# Side-chain changes in a minibinder for a Nudix hydrolase domain-containing protein

The target, a Nudix hydrolase domain-containing protein: MRWQVFGRRRVYGSEWVELWLDDVEIPGVGRVEHHVLRMPRACATAVVTDERGRFLLLYRHRFITGRWGWELPAGWVEAGEEPAAAIAREVEEETGWRPGRVEPLTEYFALTGISDARFHAFHVTGCTYVGEPRDAAEATRVEWLPEAEVVELLTGGQVSDGATQAALSYYLGPHRLAGG

The starting minibinder: FRFLRRHGLPEDFSEYSHEELWEILEEAKNDYGPAELGEGLISEEDLDEYDDLASALRRAAARNEDR

The two are predicted to dock like this:
């Protein structure tokens, strides 16, 4: 059953995130004020592979969760920018590797119970090294990892970033099974 | 591992700190030259040995995270 929205008000807004309270009727439950995070920009992520089947990952600290973890290259899609162009830019800036080919992999909304945050995942190949990363934080490490190690990181809890989990799991499972 | 023997580095990684293991990995990357990472050509066997060493160092670094 569809929930009816009677109104919405923005509590906070910036170019990065908006917090809204939506006046919603839930059939059989009643009227509630529901928190909504609206994200002005989409995010892009890249499953980057080489001819040996290795994966390009970043090892970094995230201040919000206080955790170290392995992540795919990723970034915000800027205003007026195509998601494929955004991820090509982000891969080079974060890793020092320039993409050769960028192909769509999957798309999804990450947290549909509270947010419209949208993600575009790409498969990136044909990369060439062009120098040290321009945007690397001091603590960020860039590595080409064999697939067996990537699987071990996933199963061993060393990938806590949801966008990284989603794109890698899609690539390693459904994508391959469908002939991709 | 040939790299470790050449540099007189023990293969028992329990004696290294987290940061030392990452430093050894960086030195190995410089020494092997990244054939797929930039310039130079090395054999598939050398690349496999490098990949195995790098994986071992990363696993050890994770184990020694608090050291």
């Amino acid at each position: 059953m569809r929930w009816q929205v009677f109104g919405r008000r923005r509590v906070y807004g910036s170019e990065w995130v908006e917090l809204w309270l939506d006046d919603v009727e839930i059939p059989g439950v009643g009227r509630v004020e529901h928190h909504v995070l609206r994200m002005p920009r989409a995010c892009a992520t890249a499953v980057v592979t080489d001819e040996r089947g290795r994966f390009l990952l970043l090892y970094r600290h995230r201040f919000i969760t206080g955790r170290w973890g392995w992540e795919l290259p990723a970034g915000w899609v800027e205003a007026g920018e195509e998601p494929a162009a955004a991820i090509a830019r982000e891969v080079e800036e974060e890793t020092g590797w320039r993409p050769g080919r960028v192909e769509p992999l999957t798309e999804y909304f990450a947290l549909t119970g509270i947010s419209d945050a949208r993600f575009h995942a790409f498969h990136v190949t044909g990369c060439t090294y062009v120098g040290e990363p321009r945007d690397a934080a001091e603590a960020t490490r860039v590595e080409w990892l064999p697939e067996a190690e990537v699987v071990e990181l996933l199963t061993g809890g060393q990938v806590s970033d949801g966008a990284t989990q989603a794109a890698l799991s899609y690539y390693l499972g459904p994508h391959r099974l469908a002939g991709g | 591992f040939r790299f470790l023997r050449r540099h007189g580095l023990p293969e028992d990684f329990s004696e290294y700190s987290h940061e030392e293991l990452w430093e050894i990995l960086e030195e190995a990357k410089n020494d092997y030259g990244p054939a797929e990472l930039g310039e130079g050509l090395i054999s598939e066997e050398d690349l496999d040995e490098y990949d195995d060493l790098a994986s071992a160092l990363r696993r050890a670094a994770a184990r020694n995270e608090d050291r």

All structures were modelled, and all effects on binding were predicted from those models rather than measured.

## 1. W22D and E65Y

In the starting binder, the first baseline, W22 rested against target W70, R141 and E143, while E65 grazed target Y59 and W68. What W22D and E65Y did was sharply reduce predicted binding. No reliable complex emerged. Aspartate may have been a poor substitute for a broad ring, particularly beside an acidic target residue.

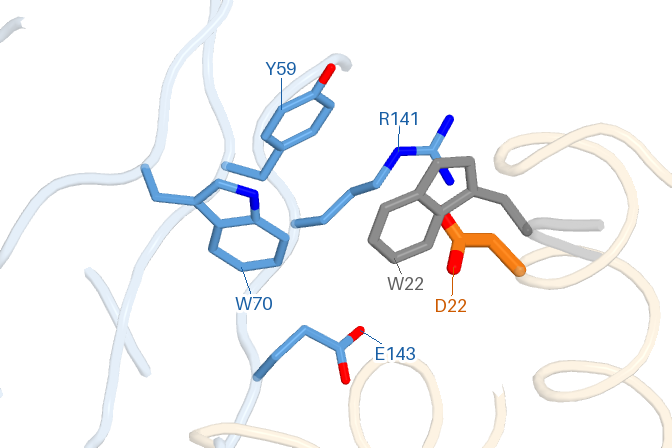
W22D overlaid on the baseline pose near target Y59, W70, R141 and E143, with the old side chain gray, the new one orange and target residues blue. Throughout, dashed lines are the polar contacts of just the one model drawn; a bond that most other predictions lack is treated as absent in the text.

## 2. L47Y and E65R

Binder L47 lay against target R52, and loop residue E65 skimmed target Y59 and W68. In the computational screen, L47Y with E65R was predicted to strengthen binding greatly, and this variant became the baseline.

Y47 reached both target R52 and R54, and R65 hydrogen-bonded to target Y59. Binder P34 also settled against target W97, while binder D51 lost its salt bridge to R52. Aromatic rings pair well with arginine's flat guanidinium group, which may have helped, although neither change was tested alone.

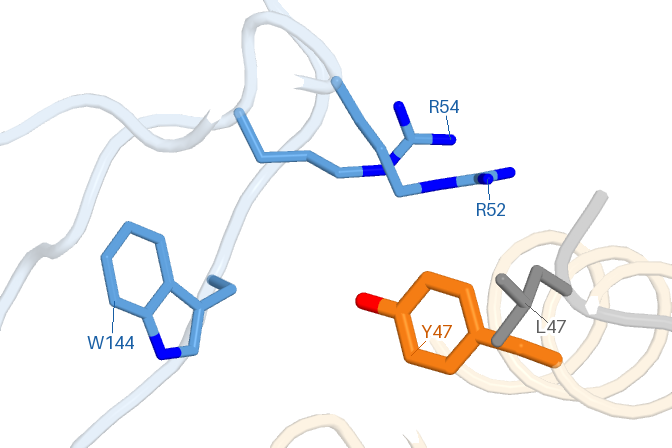
L47Y beside target R52, R54 and W144.

## 3. K29R and R58H

Binder K29 formed a salt bridge with target E143 and a hydrogen bond to the V142 backbone. Binder R58 lay against target W70, E143 and L145, pairing its charge with E143 and E149. Between the baseline and the K29R/R58H variant, the better predicted binder was the baseline, by far. The variant's placement was uncertain. Short and mostly neutral, histidine probably could not bridge both glutamates.

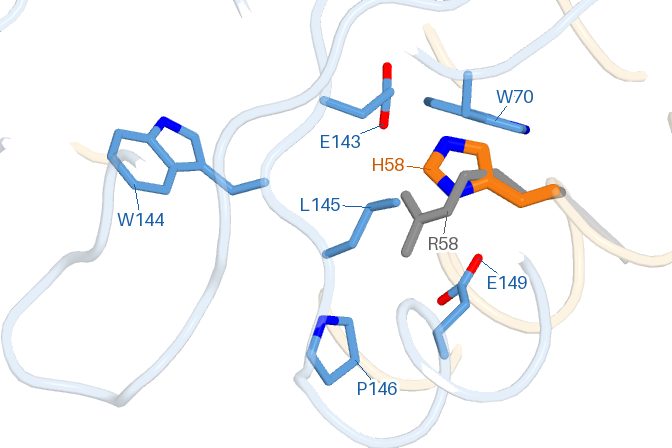
R58H overlaid on the baseline pose near target W70, E143, L145 and E149.

## 4. E44K and R58E

Binder E44 paired with target R52, and binder R58 with target E143 and E149. Reversing both charges cut predicted binding severely and left no dependable pose. In the baseline arrangement, each new side chain would have faced its own charge, a likely source of repulsion.

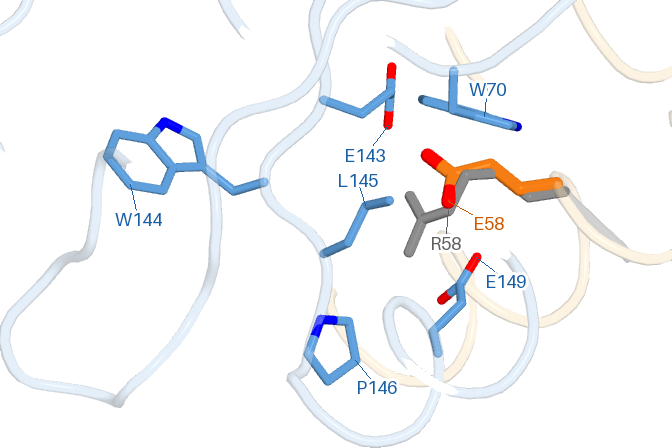
R58E overlaid on the baseline pose near target W70, E143, L145 and E149.

## 5. L25K and S55I

L25, in the binder's second helix, touched target E143, and S55, in its fourth, hydrogen-bonded to target E149. L25K with S55I was predicted to weaken binding.

K25 added a salt bridge to E143, but binder R58 no longer packed against that glutamate. I55 met target P146 and gave up the hydrogen bond. These losses may have outweighed the new ion pair.

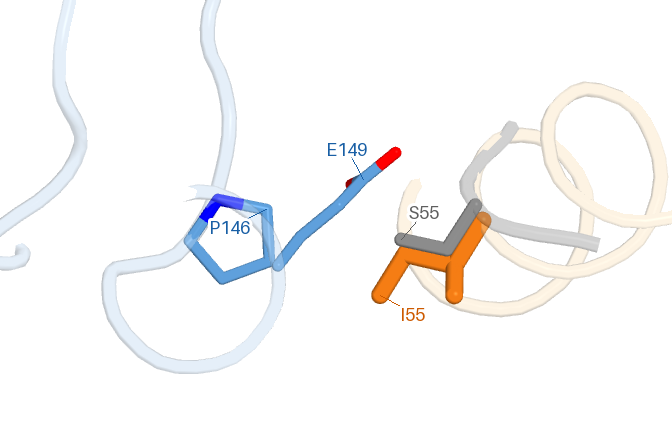
S55I beside target P146 and E149.

## 6. L25F and R59H

Binder L25 adjoined target E143, while binder R59 formed a salt bridge with target E152. Against the L25F/R59H variant, the baseline was much the stronger predicted binder. The variant could not be placed reliably. Histidine may have lost the ion pair, or phenylalanine may have crowded E143.

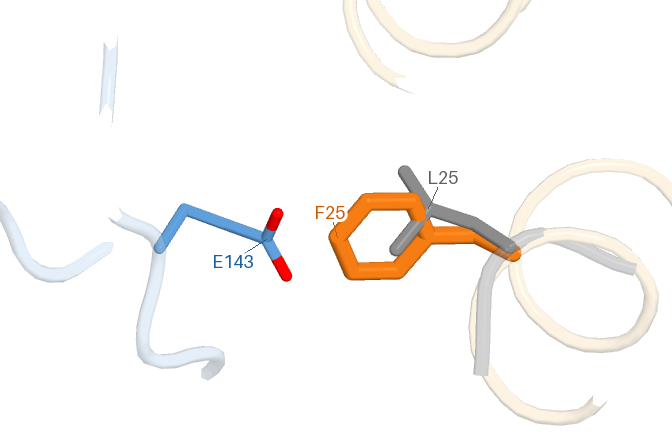
L25F overlaid on the baseline pose near target E143.

## 7. R58K and R59N

These adjacent binder arginines engaged target E143, E149 and E152. The effect of R58K and R59N was a steep fall in predicted binding, with no trustworthy pose. Lysine kept the charge but lacked arginine's forked hydrogen-bonding head, and asparagine was short and neutral. Either could have loosened the hold on this acidic patch.

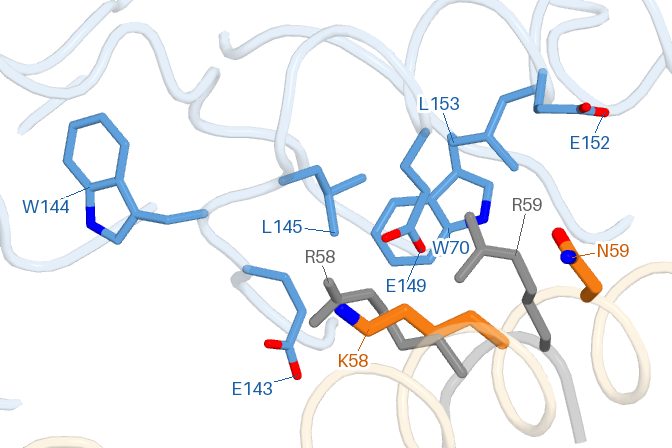
R58K and R59N near target W70, E143, L145, E149 and E152.

## 8. W22F and L37A

Binder W22 covered target W70, R141 and E143, whereas binder L37 only brushed target R52. W22F with L37A was predicted to weaken binding greatly. The models offered no convincing complex. A smaller ring may have been insufficient, though trimming L37 could also have disturbed the binder's own packing.

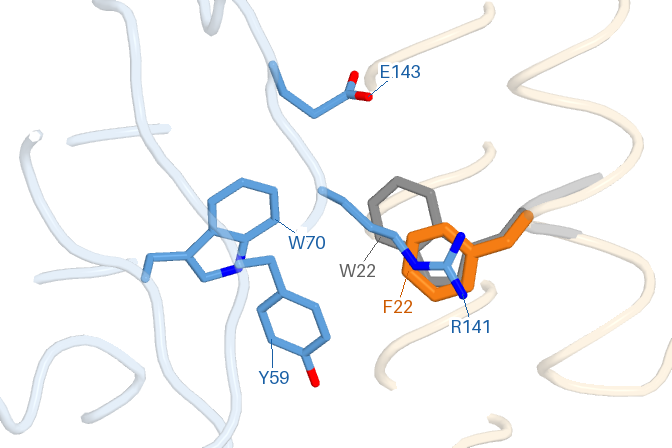
W22F overlaid on the baseline pose near target Y59, W70, R141 and E143.

## 9. D31E and A62H

Neither D31, in the binder's second helix, nor A62, in its fourth, touched the target consistently. Of the baseline and the D31E/A62H variant, the better predicted binder was the variant, which became the new baseline.

H62 lay against target Q158 and hydrogen-bonded to it, and binder A35 gained contact with target W97. E31 still had no regular partner. Histidine plausibly reached an amide that alanine could not, although an indirect contribution from E31 remained possible.

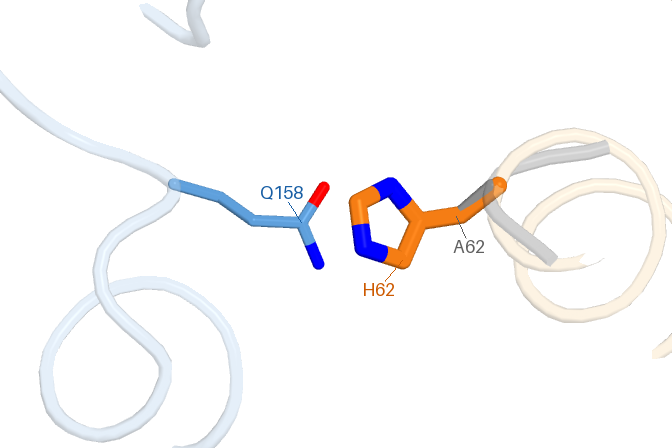
A62H beside target Q158.

## 10. E39Q and D51E

Binder E39 had no consistent target partner, and binder D51 lightly touched target R54, W144 and P146. Together, E39Q and D51E left predicted binding about as it was, so the baseline stayed. Q39 grazed target Y129 and E51 rested on P146. Neither formed a hydrogen bond or salt bridge with the target, perhaps explaining the lack of effect.

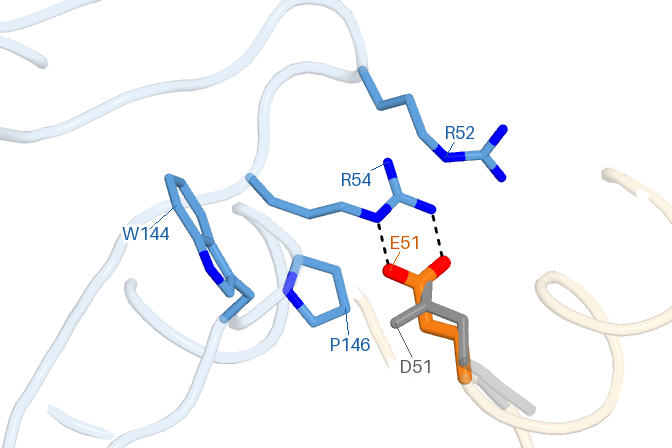
D51E beside target R52, R54, W144 and P146.

## 11. Y47A and R58I

Binder Y47 lay against target R52 and R54, by now also hydrogen-bonding to R54. Binder R58 still joined target E143 and E149. Y47A with R58I was predicted to weaken binding drastically. No credible pose remained, probably because alanine lacked the ring and hydroxyl, while isoleucine offered nothing to the glutamates.

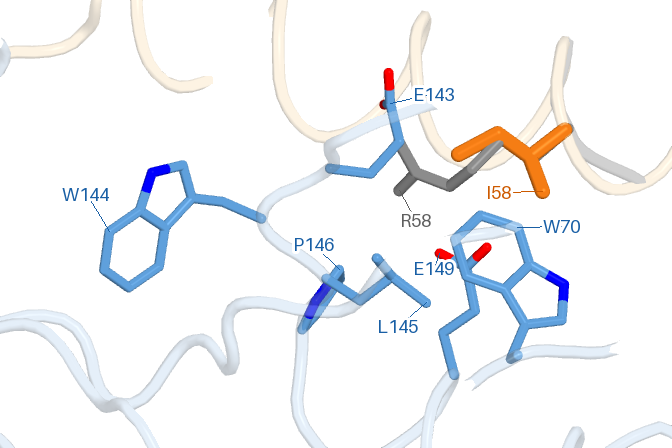
R58I overlaid on the baseline pose near target W70, E143, L145 and E149.

## 12. L37F and D48Y

Binder L37 skimmed target R52, with which binder D48 formed a salt bridge. Between the baseline and the L37F/D48Y variant, predicted binding favored the baseline. Both new rings pressed against R52, and Y48 hydrogen-bonded to it. The added contact apparently did not repay the lost charge pairing.

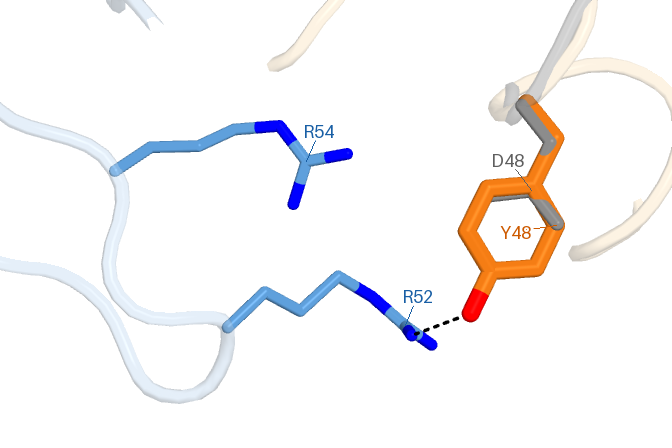
D48Y beside target R52 and R54.

## 13. W22D and K29R

Binder W22 now touched target Y59 as well as W70, R141 and E143, and binder K29 held target V142 and E143. Combining W22D and K29R lowered predicted binding markedly, leaving the pose unresolved. Loss of the ring was a plausible cause, but arginine may also have fitted lysine's site poorly.

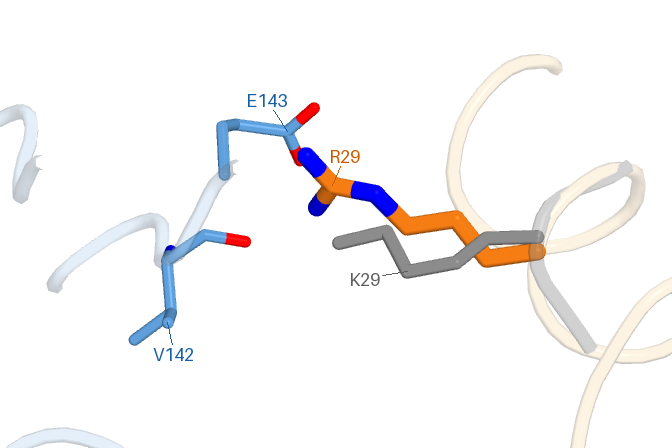
K29R overlaid on the baseline pose near target V142 and E143.

## 14. E44R and R59K

Binder E44 paired with target R52, and binder R59 with target E152. E44R with R59K was predicted to weaken binding. K59 preserved its salt bridge, whereas R44 brought positive charge close to R52, and binder A35 lost contact with target W97. Repulsion at R52 seemed the likeliest explanation.

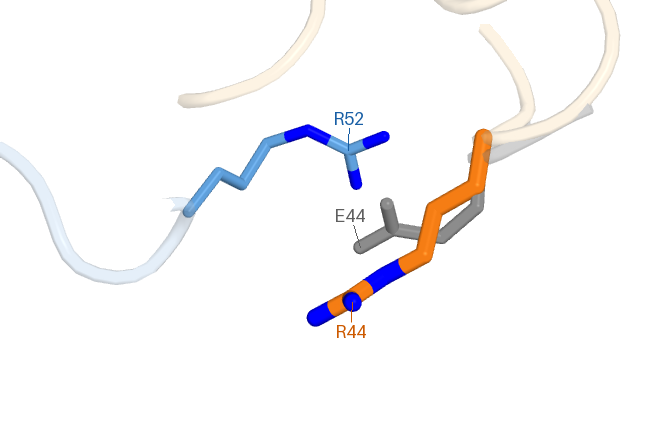
E44R beside target R52.

## 15. K29L and L37Q

Binder K29 engaged target E143 and the V142 backbone, while binder L37 had only slight contact with target R52. Compared with the K29L/L37Q variant, the baseline was by far the better predicted binder. The variant found no well-defined position. Leucine could make neither of lysine's polar bonds, and glutamine may have unsettled the binder's packing.

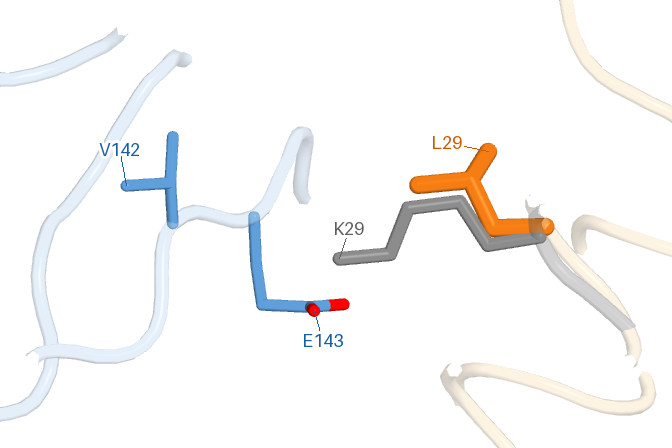
K29L overlaid on the baseline pose near target V142 and E143.

## 16. E19Y and W22H

Binder E19 formed a salt bridge with target R141, which binder W22 also touched, along with target Y59, W70 and E143. E19Y and W22H brought a large drop in predicted binding and no reliable complex. Removing the charge and shrinking the ring probably weakened the grip on R141 twice over.

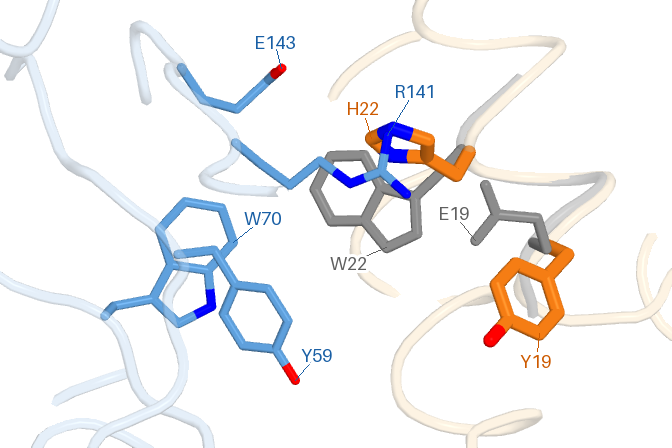
W22H and E19Y overlaid on the baseline pose near target Y59, W70, R141 and E143.

## What the predictions favored

The best design carried D31E, L47Y, A62H and E65R. Its interface was modelled with confidence, and its predicted binding far exceeded that of the start.

Its sequence: FRFLRRHGLPEDFSEYSHEELWEILEEAKNEYGPAELGEGLISEEDYDEYDDLASALRRAAHRNRDR

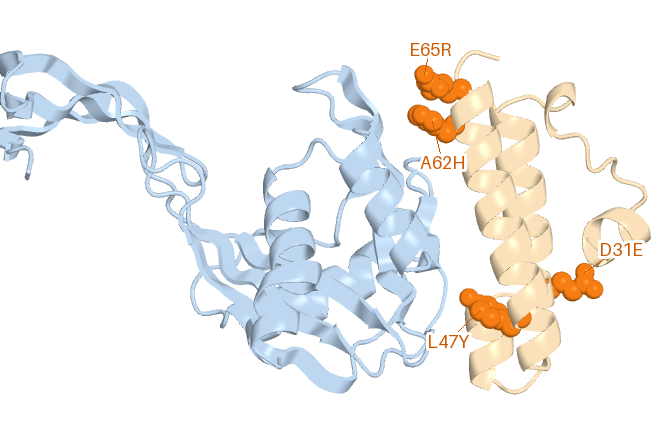
The final complex, with the target pale blue, the binder pale orange and side chains that differ from the start as orange spheres.

Changes always came in pairs, so individual preferences remained inferences. The predictions favored tryptophan at binder position 22, against target Y59, W70, R141 and E143, and arginine at 58, combining packing with salt bridges to target E143 and E149. Every variant replacing either fared far worse.

Around these, the models favored complementary charges: binder K29 for target E143, a positive side chain at 59 for target E152, and acidic side chains at 19 for target R141 and at 44 and 48 for target R52. Binder S55 and H62 supplied hydrogen bonds to target E149 and Q158. Binder Y47 lay against target R52 and R54, while the compact P34 and A35 met target W97.

The predictions argued against shrinking W22, substituting R58, reversing paired charges, or trading salt bridges and hydrogen bonds for bulk.